# Nanobody mutations at the surface of a VapC toxin

The target is a VapC family toxin from a type II toxin-antitoxin system of Actinomycetota.

Target sequence, possibly a single domain: MLVIDASATTALCLAEDGFDLVSDTLVAPMLLRSEVLSALQGMQWRREIDPRLADIGVDRLLAAPVRLVRRLEVWRRARDVAQSLGWAKTYDAEYVALAQLHAVPLLTIDDRMRRRVESLIQVRTPSDLPR

Starting nanobody sequence: QVQLVESGGGLVQAGDSLTLSCAASGRLSGILAMGWFRQHPGKEREFVASIFRFFGSKYYADSVKGRFTISRDDVKNMVYLQMNSLKPEDTAVYYCAAGVGISGDSSRSNVRYWGQGTQVTVSS

Here is the predicted structure of the unmutated complex.
Amino acid sequence: MLVIDASATTALCLAEDGFDLVSDTLVAPMLLRSEVLSALQGMQWRREIDPRLADIGVDRLLAAPVRLVRRLEVWRRARDVAQSLGWAKTYDAEYVALAQLHAVPLLTIDDRMRRRVESLIQVRTPSDLPR
Amino acid sequence: QVQLVESGGGLVQAGDSLTLSCAASGRLSGILAMGWFRQHPGKEREFVASIFRFFGSKYYADSVKGRFTISRDDVKNMVYLQMNSLKPEDTAVYYCAAGVGISGDSSRSNVRYWGQGTQVTVSS
């Protein structure tokens, strides 16, 4: 089981093989869906992807094999995580909180996220995954 | 804002091996795939190989499967094409490509940056 963040999810939505690249059970906070949709829109707005590829990404997001977790305990712990890390916002802290509650790693491709949270949780990158 | 520089092209004999290199520099945000296309004289560019940047999955055109190998060096932001058992029909200008999707299926391909190209000539 891995917690997956928006960075890794967005990459998998746009990959030719999609989520077949990861064999682990994937879980995330409910906000994942909004974050990935926003990321895809932002990529299209900056012309990093064309509208057709963005549409493929959205379709992949809607079909993504990611279990979305809605638990009030995640939000309470996310606030504690944000306070301990000196963060003004709790959004990224929800992923850390979920990883702590399940005692599982966070999968990310965002180096900033990795560096900011690796003192609190195990972090996996795609290169760390079994092939 | 991304620069791609190919190297390693040249003249070789049929049956020889050759390694192409592509150095990527600049802001790589939004780049999820890198790969190689080639262009024969008078033809459109055709897909050769690609690698998905973070997850490492590799894709090949049928014409090169088993002979060519794509690889990467994440530290140096390098992508390599090892070309074995070269044939005269492999003679082309080889282009490094970077984007979100790089595939033989044009509907899944989104190349944002191209290199200048490197000539590979295979004589019989």

The site combines a hydrophobic surface (target A11, L12, L14, L21, I109 and P126) with charged residues (target E16, D17, E48 and R52). The starting binder meets the hydrophobic surface mainly through CDR1 and CDR2, while CDR3 reaches target E16 and the stretch from M43 to L53. Numbering is sequential along each chain and follows no antibody scheme.

All structures and binding outcomes here are computational predictions, not measurements. Each design is built on and compared with the template, the best design so far. Mutations always refer to the binder.

## L32W

In CDR1, L32 rests against target A11 and L14. With tryptophan in its place, predicted binding is improved, and this design becomes the template. W32 keeps both contacts and adds target T10 and M43, so the gain probably comes from the larger ring covering more nonpolar surface.

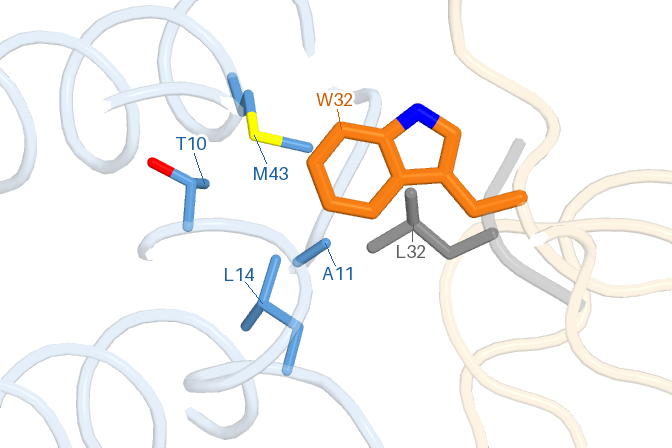
L32W, with the old side chain in gray, the new one in orange and target T10, A11, L14 and M43 in blue. The close-ups each come from a single predicted structure, whose polar contacts are dashed; some don't hold up in repeat predictions, and the text doesn't count them.

## F54D

Aspartate replaces F54, a CDR2 residue lying against target I109 and P126. The result is a far poorer predicted binder and is discarded. The complex cannot be modelled with confidence, plausibly because a short, charged side chain is costly to bury on this nonpolar patch.

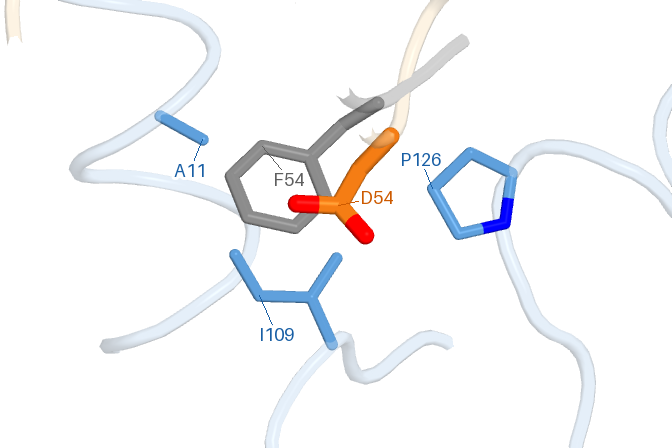
F54D beside target A11, I109 and P126.

## F55M/R108I

F55 in CDR2 sits in a hydrophobic pocket formed by target L12, L21, V22, P126 and L129. R108 in CDR3 contacts target E16, close to the like charge of target R60. The double mutation makes the modelled interaction much weaker, and the template stays. No reliable binding mode emerges. Losing a positive charge near target E16 may matter, but this design alone cannot separate the two changes.

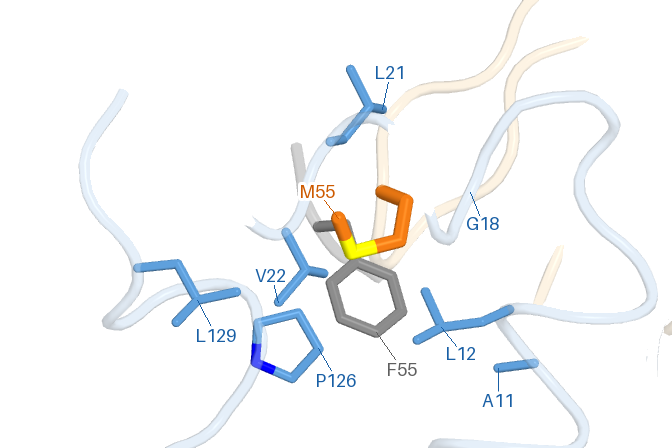
F55M among target L12, L21, V22, P126 and L129.

## F55L/Y59W

Leucine replaces the pocket residue F55, and tryptophan replaces Y59, a CDR2 residue that lies along target E16 and D17 and hydrogen bonds to the latter. Predicted binding is sharply reduced, so neither is kept. The binder's placement becomes uncertain. Leucine may fit the pocket poorly, or tryptophan may be too bulky beside the acidic loop.

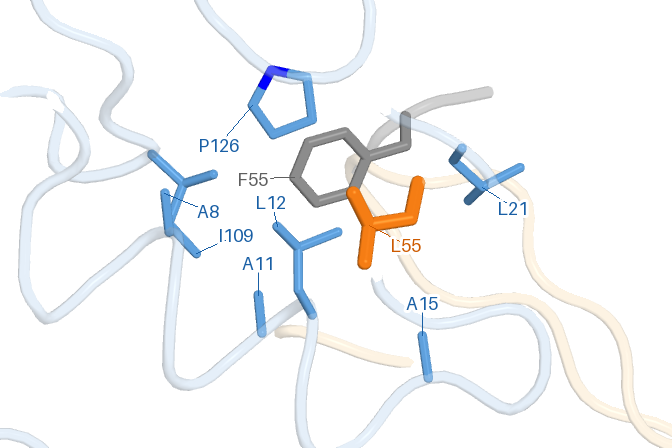
F55L with target A11, L12, L21, I109 and P126.

## F52V/Y59E

This design changes F52 in CDR2, which covers target A11 and A15, along with Y59, the partner of target D17. The modelled interaction gets far weaker, and the pair is dropped. With no dependable structure, the likely causes are the loss of a ring over the two alanines, repulsion of the new glutamate by target E16 and D17, or both.

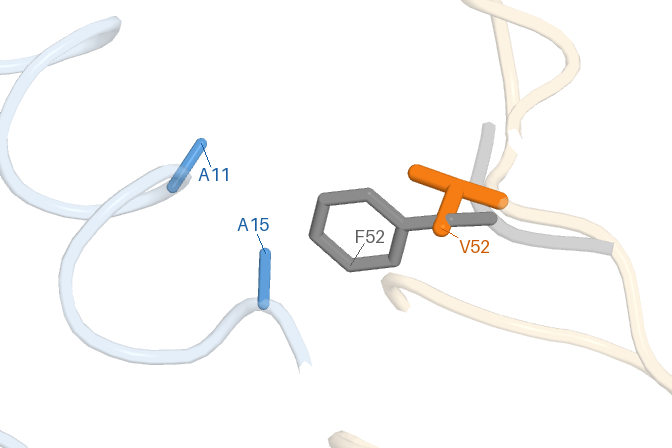
F52V overlaid on the template's pose, with target A11 and A15.

## F55H/S107T

Histidine takes the pocket position of F55, while threonine replaces S107, a CDR3 residue whose backbone hydrogen bonds to target R52. The design is a much poorer predicted binder and is set aside. Its position on the target is unresolved. A polar ring may suit the pocket badly, although a branched residue could also disturb CDR3.

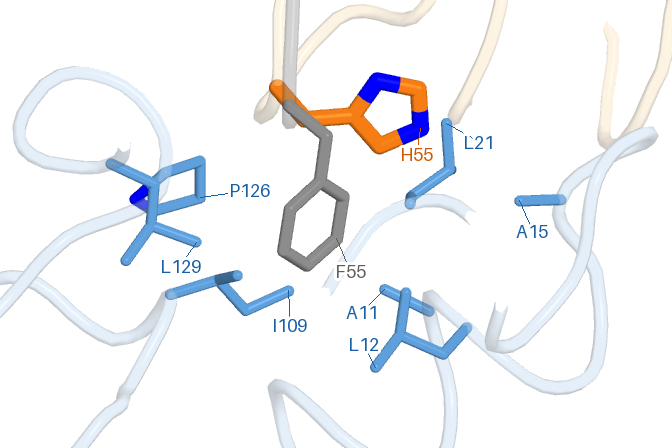
F55H overlaid on the template's pose, with target L12, L21, P126 and L129.

## F52I

F52, over target A11 and A15, now changes alone to isoleucine. Predicted binding is greatly reduced, and the template is retained. No trustworthy complex is obtained. Since isoleucine is also nonpolar, the position appears to need something more specific, perhaps the shape of a flat ring.

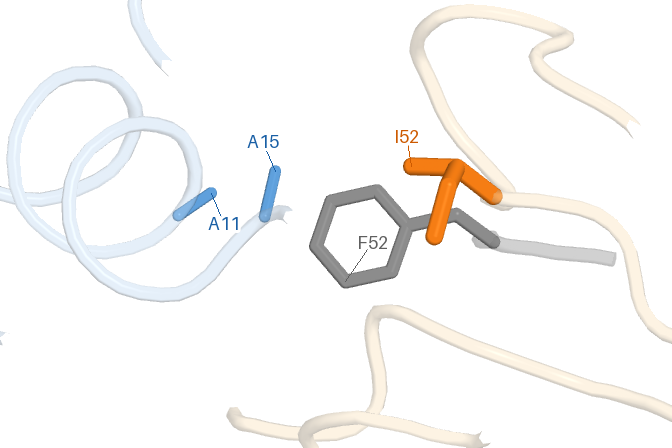
F52I next to target A11 and A15.

## F55M

Methionine alone replaces F55 among target L12, L21, V22, P126 and L129. Predicted binding is essentially unchanged, and the template keeps phenylalanine. M55 still reaches target L12, L21 and P126. Binder F54 trades its contact with target P126 for a backbone hydrogen bond to target S127, and binder R112 gains a salt bridge to target E48. A flexible hydrophobic chain seems adequate here, which points to R108I, alone or in combination, as the problem in F55M/R108I.

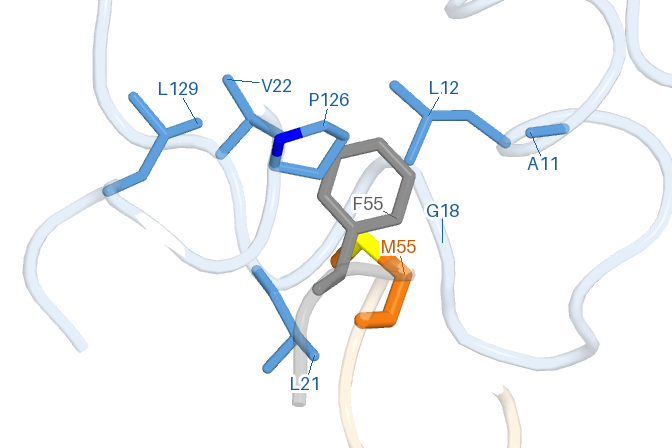
F55M surrounded by target L12, L21, V22, P126 and L129.

## F52Y/G101T

Tyrosine adds a hydroxyl to F52, over target A11 and A15, and threonine replaces G101 in CDR3, which only grazes target L53. The modelled interaction gets stronger, and both mutations join L32W in the template. T101 now lies against target L14, whereas Y52 gives up the alanine contacts for a slight one with target E16. The added packing in CDR3 is a plausible source of the gain, but neither mutation is tested alone.

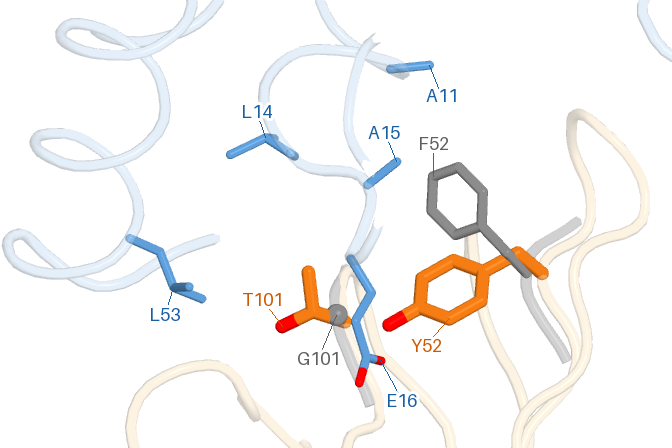
F52Y/G101T with target A11, L14, A15, E16 and L53.

## W32L/R112A

W32, which spans target T10, A11, L14 and M43, reverts to leucine. Alanine replaces R112 in CDR3, which contacts target E48 and hydrogen bonds to the backbone of target R47. This is a poorer predicted binder and is not carried forward. L32 reaches only target L14, and A112 makes no lasting contact. The loss agrees with the earlier benefit of W32, though removing the arginine may contribute.

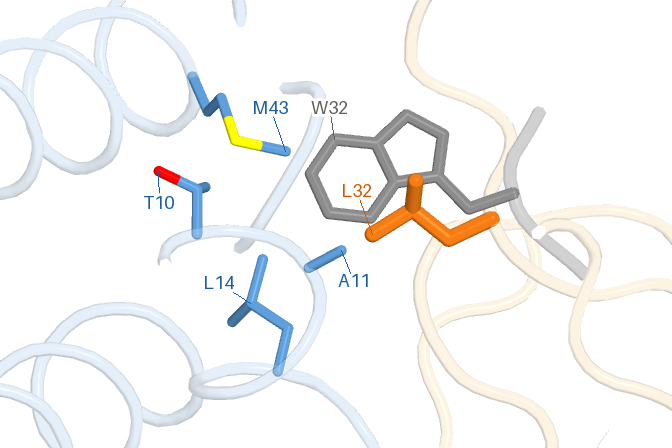
W32L against target T10, A11, L14 and M43.

## R53Y/Y59T

R53 in CDR2, which has no consistent target contact, becomes tyrosine, and Y59, beside target E16 and D17, becomes threonine. Predicted binding stays about the same, so the template stands. Y53 remains unengaged, and T59 loses the hydrogen bond and merely brushes target E16. Other contacts may compensate: binder Y52 meets target A15 and hydrogen bonds to the backbone of target A11, a residue that binder F54 now also touches.

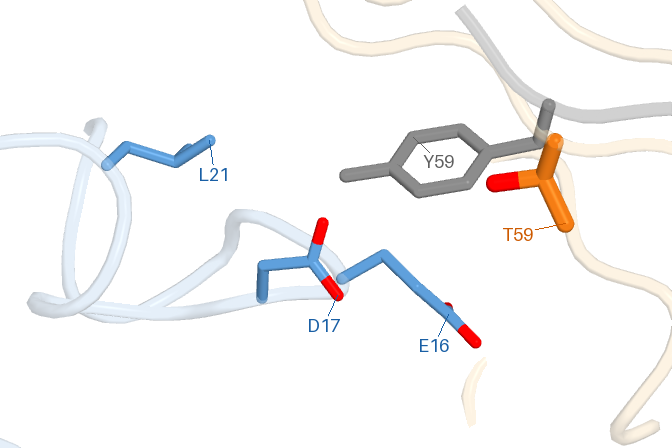
Y59T near target E16, D17 and L21.

## R53T/F55Y

The unengaged R53 becomes threonine, and F55, among target L12, L21, V22, P126 and L129, becomes tyrosine. A much weaker modelled interaction rules the pair out. The binder cannot be placed reliably. Burying a hydroxyl in the nonpolar pocket is a likely cost, but threonine could also alter the shape of CDR2.

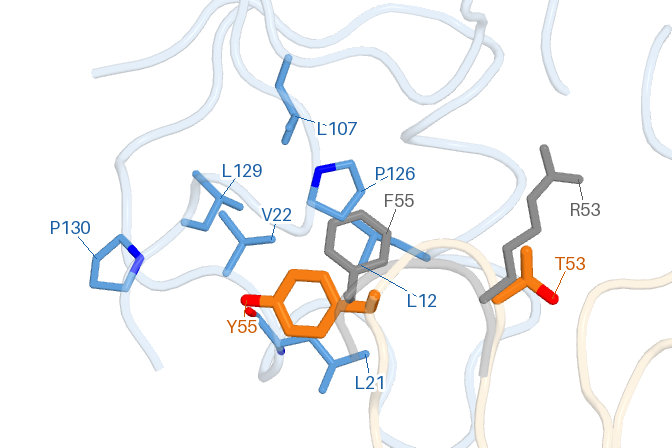
R53T/F55Y overlaid on the template's pose, with target L12, L21, V22, P126 and L129.

## G30N/F55W

Asparagine replaces G30 in CDR1, in marginal contact with target E48, and tryptophan replaces F55 in the hydrophobic pocket. Predicted binding is greatly improved, and both mutations enter the template. N30 hydrogen bonds to target E48. W55 keeps target L12, L21, V22 and P126 and exchanges L129 for A11. Binder F54 also reaches target A11, and the backbones of binder S106 and S107 bond to target R52, although binder W32 loses target L14. Fuller occupation of the pocket and the new hydrogen bonds may both help.

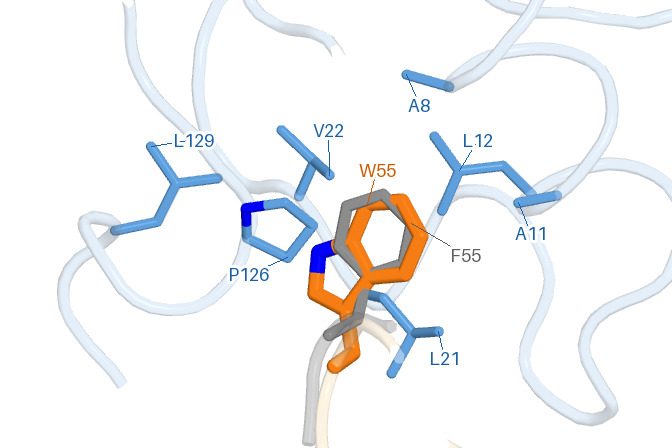
F55W among target A11, L12, L21, V22, P126 and L129.

## R53W/S109E

Tryptophan replaces R53, still without a stable partner, and glutamate replaces S109 in CDR3, which lightly touches target R52. The modelled interaction gets weaker, and the design is dropped. W53 finds no partner either, while E109 sits near the like charge of target D50. Binder S106 and S107 lose their bonds to target R52. New links from binder N110 to target D50 and from binder R112 to target E48 apparently do not make up for this.

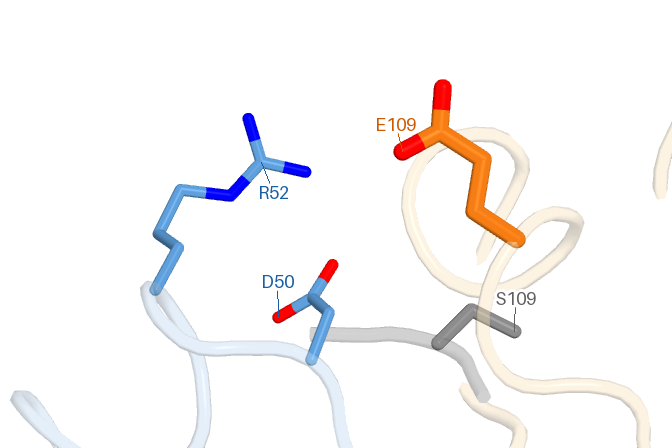
S109E with target D50 and R52, the template binder overlaid on the new pose.

## I31N/W55F

I31 in CDR1, with no persistent target contact, becomes asparagine. W55, against target A11, L12, L21, V22 and P126, returns to phenylalanine. The design is a far poorer predicted binder and is rejected. Binder residues 54 and 55 both lose target A11, which suggests that the smaller ring fills the site less well. N31 stays off the target, so the contacts do not explain any effect it has.

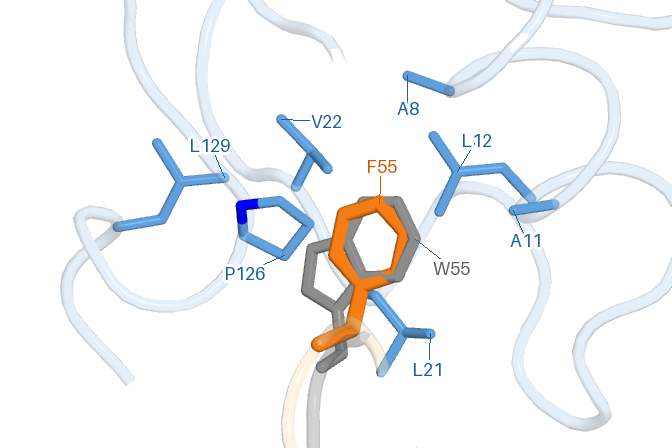
W55F with target A11, L12, L21, V22 and P126.

## I31N/S109E

Asparagine again replaces the noncontacting I31, now with glutamate in place of S109 at the edge of target R52. Predicted binding is strongly reduced, leaving the template as it is. Neither new residue engages the target, yet binder F54 loses target A11, T101 loses target L14 and S106 loses its bond to target R52. Binder W32 regains target L14. The effect appears indirect, perhaps through shifts in the loops.

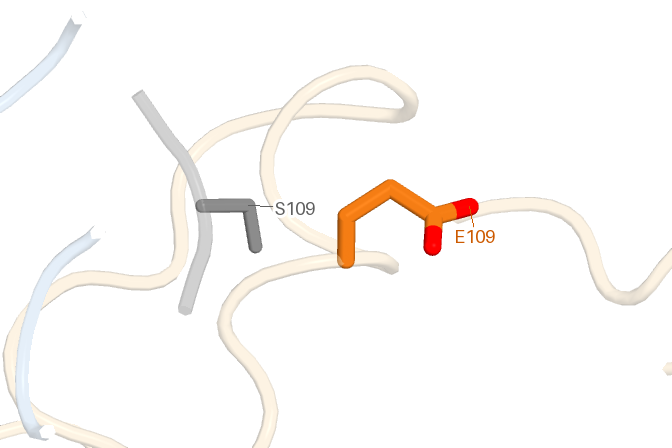
S109E, the template binder overlaid on the new pose, with no target residue near enough to draw.

## S109E

S109, in light contact with target R52, changes to glutamate on its own. The modelled interaction gets much weaker, so serine stays. E109 just reaches target D50, binder S106 and S107 lose their bonds to target R52, and binder F54 leaves target A11. An acid near target D50 may push CDR3 out of position. This mutation could account for the losses in both earlier pairs that contain it, though the contacts do not clearly explain the milder loss with R53W.

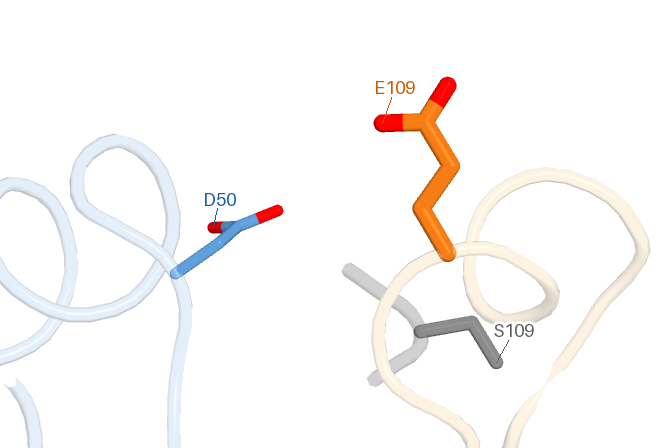
S109E with target D50, the template binder overlaid on the new pose.

## W55F/G104S

Phenylalanine replaces W55 in the pocket, and serine replaces G104, a CDR3 residue with no regular target contact. Predicted binding is reduced, and neither is adopted. F55 gains target L129, but both it and binder F54 lose target A11. S104 skims target E16, while the hydrogen bonds from binder S106 to target R52 and binder R112 to target R47 disappear. The result again suggests a preference for tryptophan, although both reversions carry a second mutation.

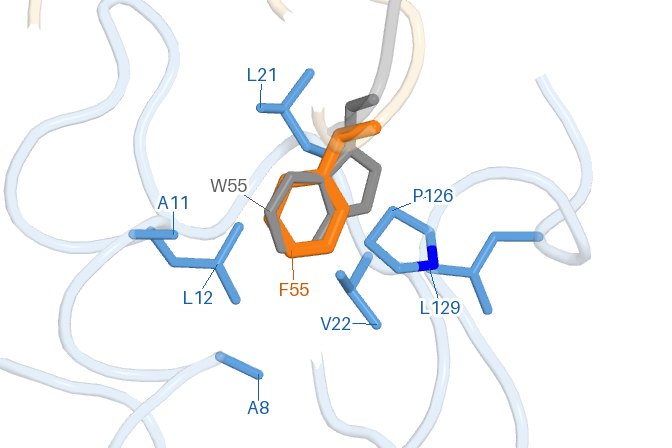
W55F beside target A11, L12, L21, V22, P126 and L129.

## G30N/L32W/F52Y/F55W/G101T

The best design overall is the template established by G30N/F55W. It is a far better predicted binder than the starting nanobody, and its interface is modelled with confidence. In this complex, binder Y52 hydrogen bonds to target E16, and binder T101 contacts target L14 and L53.

Final sequence: QVQLVESGGGLVQAGDSLTLSCAASGRLSNIWAMGWFRQHPGKEREFVASIYRFWGSKYYADSVKGRFTISRDDVKNMVYLQMNSLKPEDTAVYYCAAGVTISGDSSRSNVRYWGQGTQVTVSS

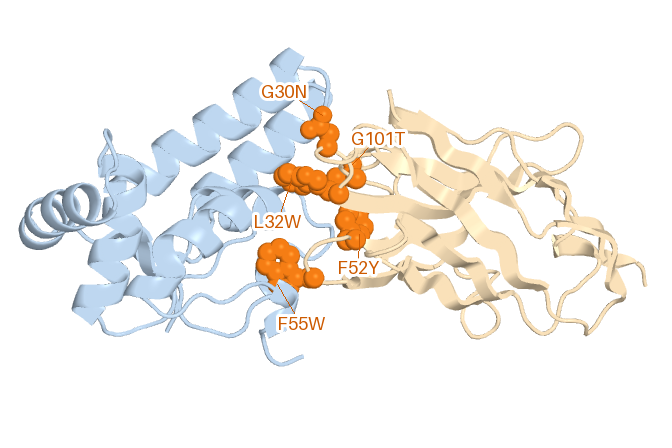
The whole final complex, with the target in pale blue, the binder in pale orange and side chains that differ from the start as orange spheres.

## What the predictions favor

The predictions favor large hydrophobic side chains on the target's nonpolar surface: tryptophan at binder position 32, phenylalanine at 54 and probably tryptophan at 55, where methionine roughly matches phenylalanine. Position 52 appears to need an aromatic ring. Binder N30 and T101 add contacts with target E48 and L14, respectively, although each is tested only as part of a pair.

Around this core, the models favor keeping binder S103 and R108 at target E16, R112 at target R47 and E48, and the backbones of S106 and S107 at target R52. Binder Y59 seems replaceable by threonine, at least alongside R53Y.

The clearest changes to avoid are aspartate at 54, isoleucine at 52 and glutamate at 109, each of which alone greatly reduces predicted binding. Paired mutations also argue, less firmly, against leucine, histidine or tyrosine at 55, glutamate or tryptophan at 59, and loss of the arginine at 108.